# Side-chain substitutions in a nanobody against a DUF2442 protein

A surface built mostly of β-strands poses a mixed chemical problem. On this one, from a bacterial DUF2442 domain-containing protein, hydrophobic side chains lay among amides, hydroxyls and a lysine. A binder had to cover the nonpolar groups without stranding the polar ones, which give up water when buried. All structures and binding effects described here were computed, and none was measured.

Target sequence: MLLEVVSANYLGAYKAFLTFNNGYQATVDLHDTVFHDPRIIFRPLRQPEYFKQFTVKLNTMCWENEADFAPEFLYDLALQQNGQMESGLKQAA

Starting nanobody: QVQLVESGGRLVQTGGSLRLSCAASGDTSNIINDGWFRQAPGKEREFVAAILVSGGSTYYADSVAGRFTISRDNAKNTVALQMNSLKPEDTAIYYCAALVRRSGGTPQYYWGQGTQVTVSS

Residues are numbered sequentially along each chain, not by an antibody scheme. Target residues are always identified as such, and all others belong to the nanobody. Each variant was made from, and compared with, the best design so far, called the parent.

In the starting model, framework residues F37 and F47 touched target N9, with F47 also reaching target L11 and F17. CDR2 residue A50 lay against target F17. Framework D62 packed beside target L11 and G12, shared a backbone hydrogen bond with that leucine and formed a salt bridge with target K15.

1. L52I and Y59S, both in CDR2, gave a large predicted loss. In the parent, L52 rested against target Q25 and Y59 against target F17. The variant could not be placed reliably on the target. Serine would leave the phenyl ring less covered, and isoleucine moves a branch toward the backbone, but either change could have been responsible.

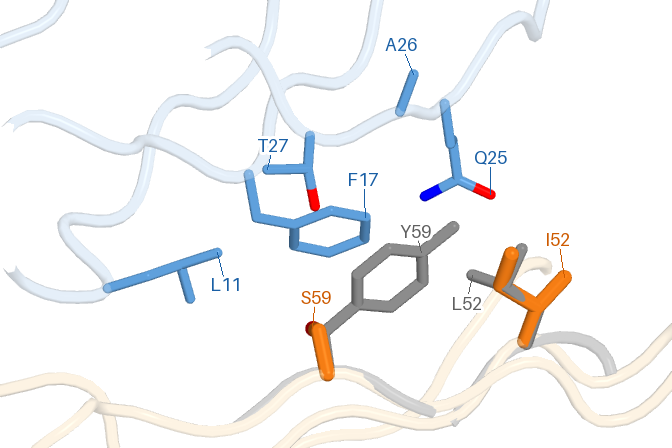
L52I and Y59S overlaid on the parent's pose near target F17 and Q25, with old side chains gray, new ones orange and target residues blue. Only one of the repeated predictions is pictured each time, with dashes for its possible hydrogen bonds; the discussion ignores those that don't recur across predictions.

2. L52Y, together with L99I in CDR3, was predicted to weaken binding greatly. The two leucines had touched target Q25 and T19, respectively, and no dependable complex emerged without them. Both replacements retained hydrophobic surface, which suggested that shape mattered at one or both positions.

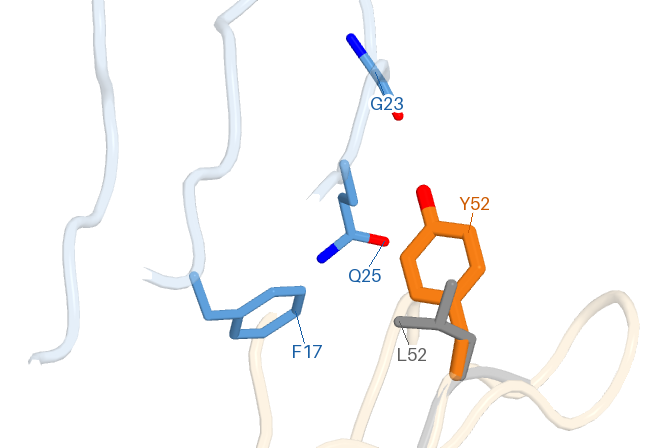
L52Y overlaid on the parent's pose near target F17, G23 and Q25.

3. Y59G alone was predicted to be severely damaging, and left the binding geometry uncertain. Glycine removed the ring that had met target F17 and also made the backbone more flexible. This variant isolated Y59 as important, probably because it covered exposed aromatic surface.

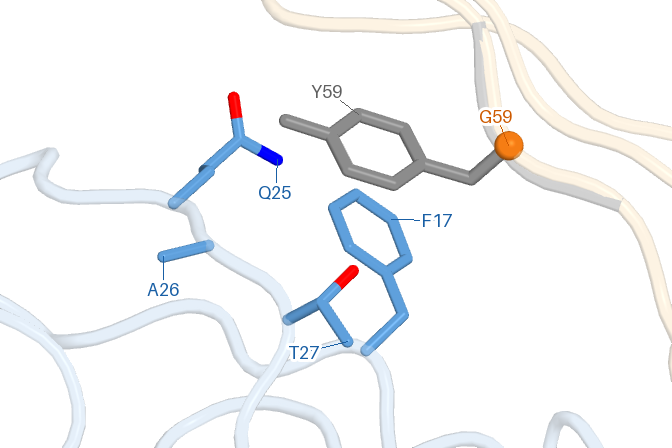
Y59G overlaid on the parent's pose near target F17, Q25, A26 and T27.

4. Pairing L52I with T106S in CDR3 produced a large predicted loss. The original residues contacted target Q25 and V6, respectively, whereas the variant had no well-defined position. Serine lacks threonine's methyl group, and isoleucine redistributes leucine's bulk. The recurrence of L52I cast suspicion on it without isolating its effect.

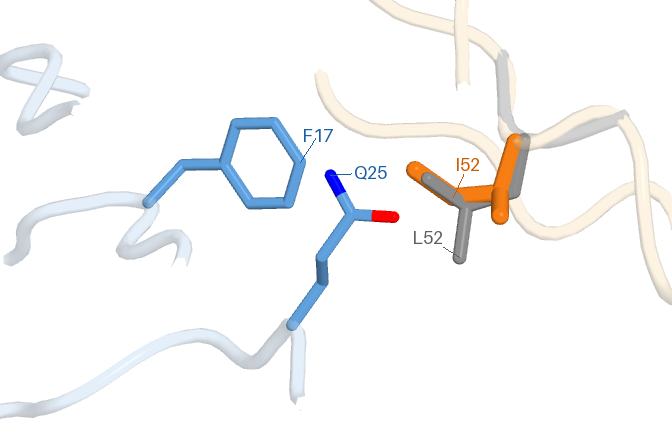
L52I overlaid on the parent's pose near target F17 and Q25.

5. The CDR3 substitutions R101F and P107A were predicted to be advantageous. R101 had made no persistent contact, but F101 settled against target N21 and G23. A107 kept proline's contact with target V6, while T106 lost its own. An uncharged ring may have suited this edge of the site, or removing proline may have let the loop adjust. Both substitutions passed into the new parent.

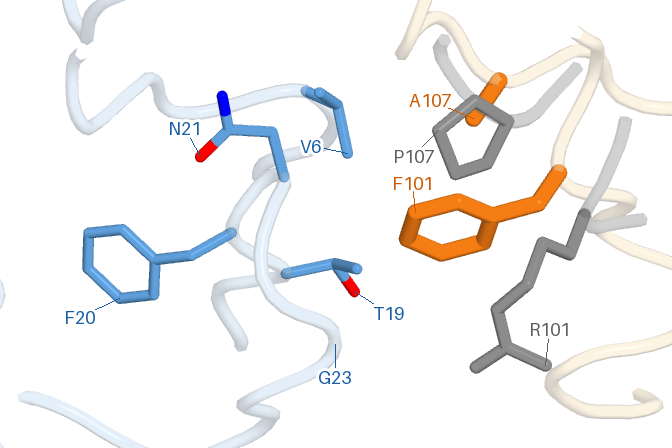
R101F and P107A beside target V6, T19, N21 and G23.

6. I32A in CDR1 and Y109F in CDR3 were together predicted to weaken binding sharply. I32 had only grazed target Q25, while Y109 had hydrogen-bonded to target S7 and N9. No credible arrangement was found for the variant. Phenylalanine's lack of a hydroxyl offered one explanation, although alanine might also have deprived CDR1 of internal support.

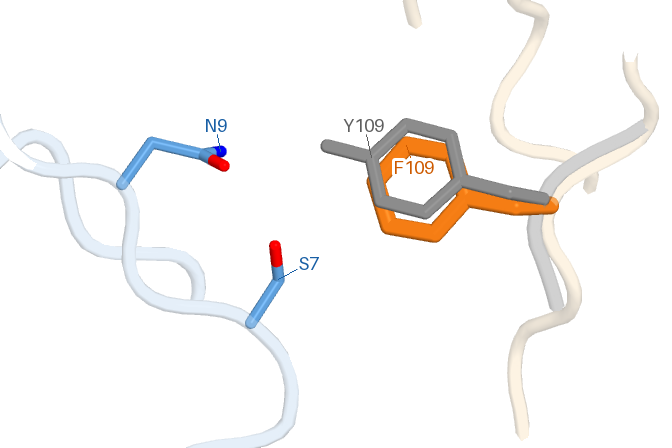
Y109F overlaid on the parent's pose near target S7 and N9.

7. A large predicted loss followed Y59M with Y109M, and the complex could not be modelled with confidence. Y59 had covered target F17 and A26, and Y109 had bonded to target S7 and N9. Flexible methionine would probably reproduce neither the flat packing surface of the first tyrosine nor the hydrogen bonding of the second.

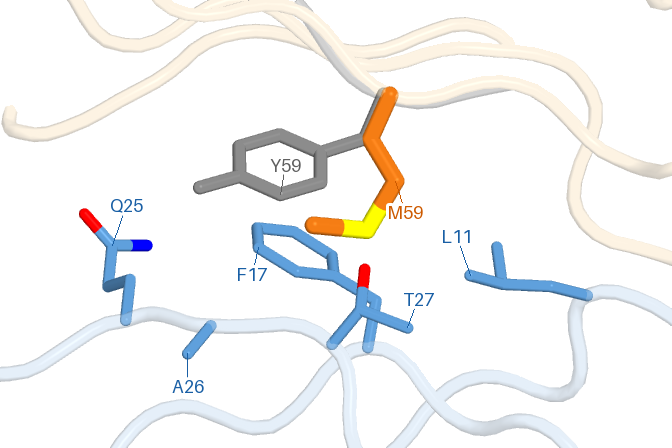
Y59M overlaid on the parent's pose near target F17 and A26.

8. L99N with Y109H was predicted to be highly damaging. The variant's orientation was unresolved, so its contacts could not be read. Asparagine put a polar amide where leucine had packed against target T19. Histidine can form hydrogen bonds, but may have been too short to reach target S7 and N9 as tyrosine did.

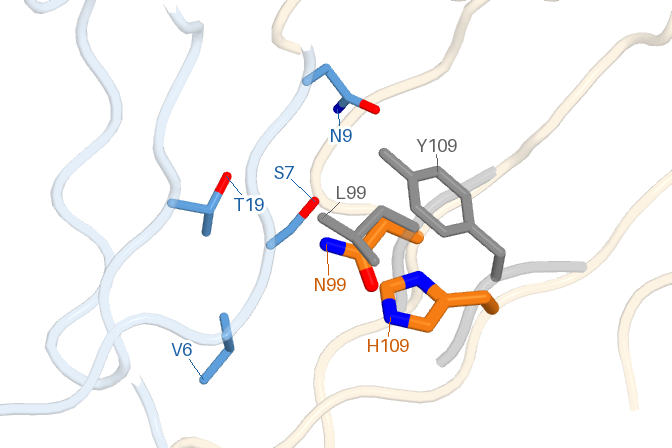
Y109H and L99N overlaid on the parent's pose near target S7, N9 and T19.

9. I32F with Y109W gave a predicted loss. F32 lay against target G23, where I32 had merely brushed target Q25, and F101 gained contact with target T19. W109 still hydrogen-bonded to target S7 but no longer to target N9. The added packing may have failed to repay that missing bond, although bulk at either position could also have been costly.

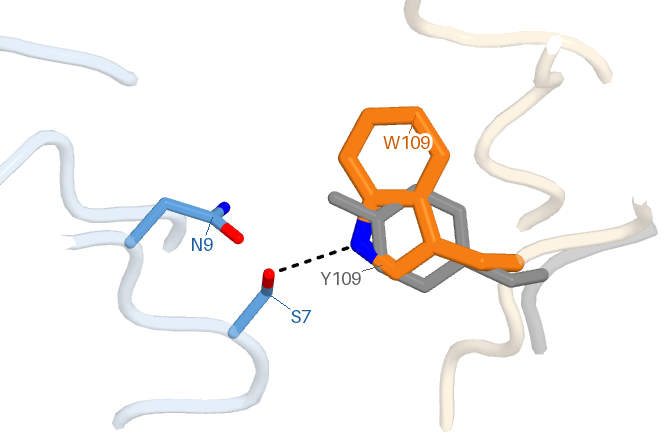
Y109W beside target S7 and N9.

10. On its own, L99F was predicted to weaken binding markedly. Leucine had fitted against target T19, but with phenylalanine the nanobody found no convincing placement. Hydrophobicity alone therefore seemed insufficient, and the rigid, larger ring probably fitted the space poorly.

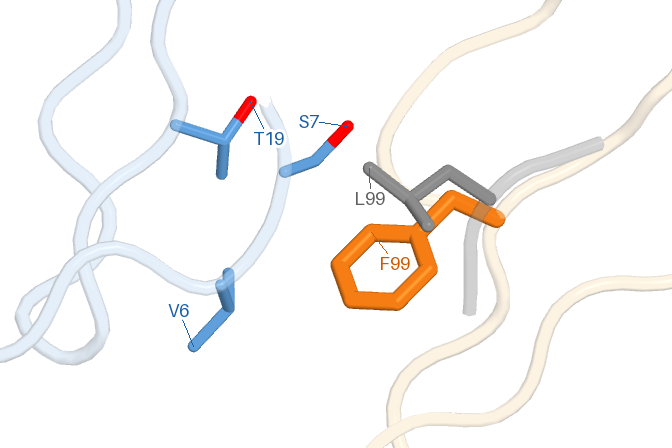
L99F overlaid on the parent's pose near target V6, S7 and T19.

11. The single CDR1 substitution N33L brought a large predicted loss and no trustworthy model of the complex. N33 had hydrogen-bonded to target Q25. Leucine is similar in size but has no polar side-chain atoms, so it would probably have left the glutamine amide without its partner.

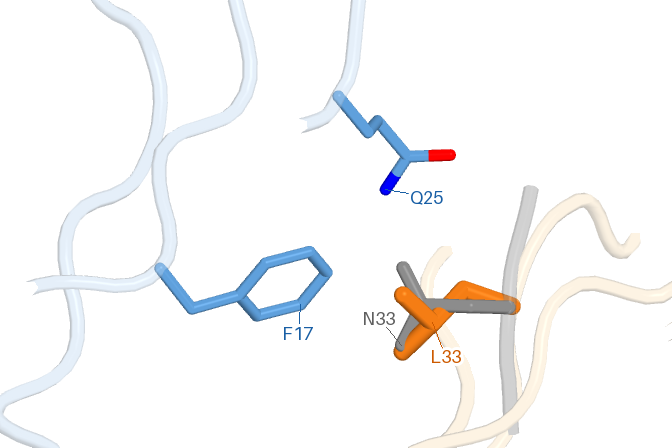
N33L overlaid on the parent's pose near target F17 and Q25.

12. I32L, combined with G104D in CDR3, yielded a predicted gain. L32 lightly touched target T19 as well as target Q25, which isoleucine had skimmed. Neither glycine nor aspartate at 104 made a lasting target contact. These small differences did not explain the result or show which substitution mattered. Both were carried forward.

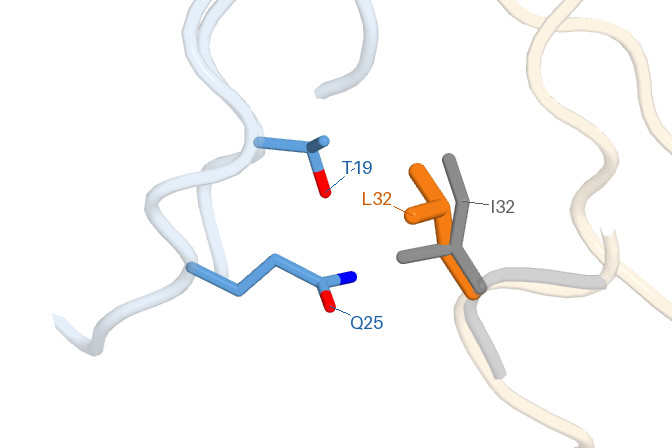
I32L beside target T19 and Q25.

13. F101M was predicted to strengthen binding. In this parent F101 lay against target N21, and methionine did the same. The contacts thus offered no clear cause, though a flexible chain may have conformed to the target loop better than a ring. This variant became the parent.

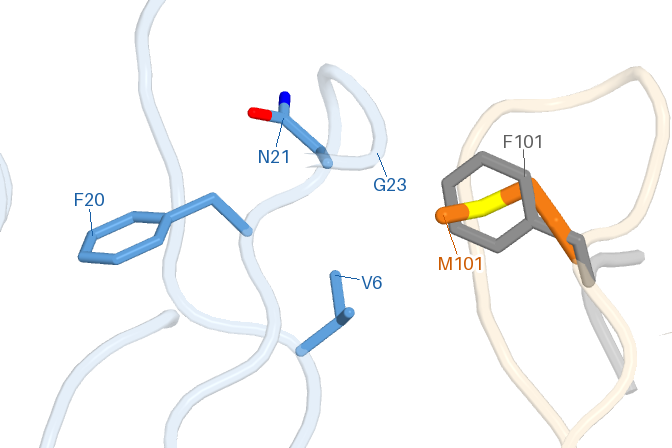
F101M beside target V6, F20, N21 and G23.

14. L32H resulted in a large predicted loss. Whereas leucine had only skirted target T19 and Q25, histidine packed against target G23 and Q25, hydrogen-bonding to the backbone of the former and also to the latter. More contacts did not mean a better design. Burying the polar ring may have cost more than its bonds returned.

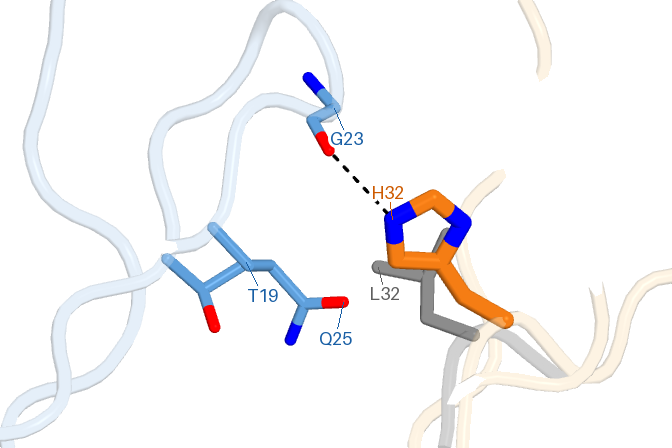
L32H beside target T19, G23 and Q25.

15. L32F with L99V was predicted to be very damaging, and no firm binding mode remained. L32 had lightly met target T19 and Q25, and L99 had packed against target T19. Phenylalanine at 32 had allowed a defined complex in variant 9, so the shorter, β-branched valine was a plausible cause, although the backgrounds differed.

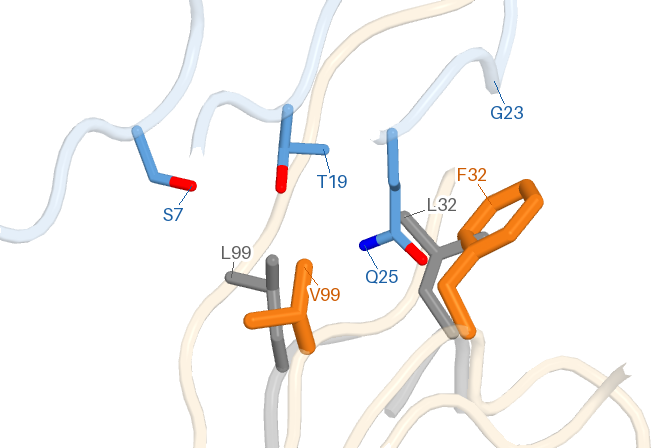
L32F and L99V overlaid on the parent's pose near target T19, G23 and Q25.

16. A107W was predicted to weaken binding. Tryptophan kept alanine's contact with target V6 and extended to target N21, while L32 pressed closer to target Q25. However, M101 lost its contact with target N21, and N33 its hydrogen bond to target Q25. The large indole appeared to gain surface by displacing existing interactions.

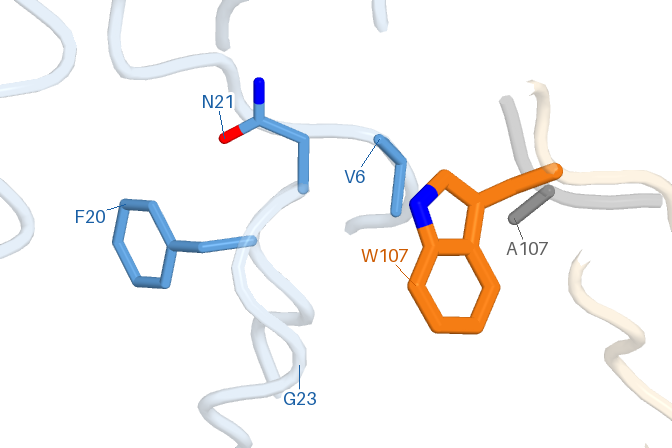
A107W beside target V6, F20, N21 and G23.

The best design was variant 13, which carried I32L, R101M, G104D and P107A. It showed a large predicted gain over the starting nanobody, and its interface was modelled with confidence.

Final nanobody: QVQLVESGGRLVQTGGSLRLSCAASGDTSNILNDGWFRQAPGKEREFVAAILVSGGSTYYADSVAGRFTISRDNAKNTVALQMNSLKPEDTAIYYCAALVMRSDGTAQYYWGQGTQVTVSS

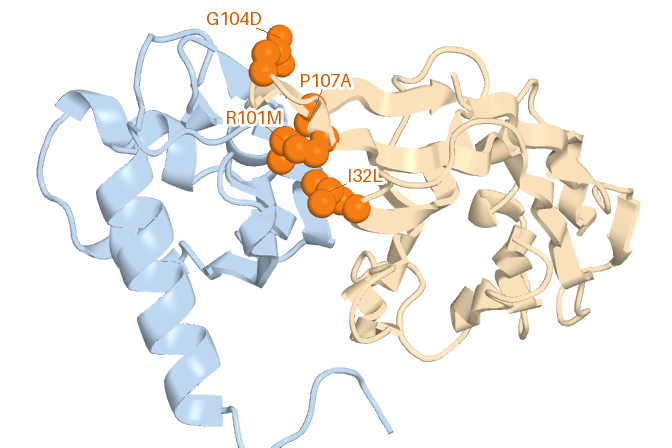
The final complex, with the target pale blue, the nanobody pale orange and side chains that differ from the start as orange spheres.

Against this target, the predictions favored nonpolar cover around target F17, supplied in the final model by F47, A50, L52 and especially Y59. They also favored polar partners for the target's amides: N33 for target Q25, and Y109 for target N9. Leucine at 99 suited target T19. The evidence for L52 and Y109 came only from paired substitutions, and F37, F47, A50 and D62, the last bridging to target K15, kept their contacts but were never varied.

The predicted gains came at the margins, with flexible methionine at 101 against target N21, small alanine at 107 against target V6, and leucine at 32 accompanied by aspartate at 104. The predictions argued against stripping the ring from 59 or the amide from 33, enlarging 99 or 107 to an aromatic residue, and placing histidine at 32, even where a substitution added contacts.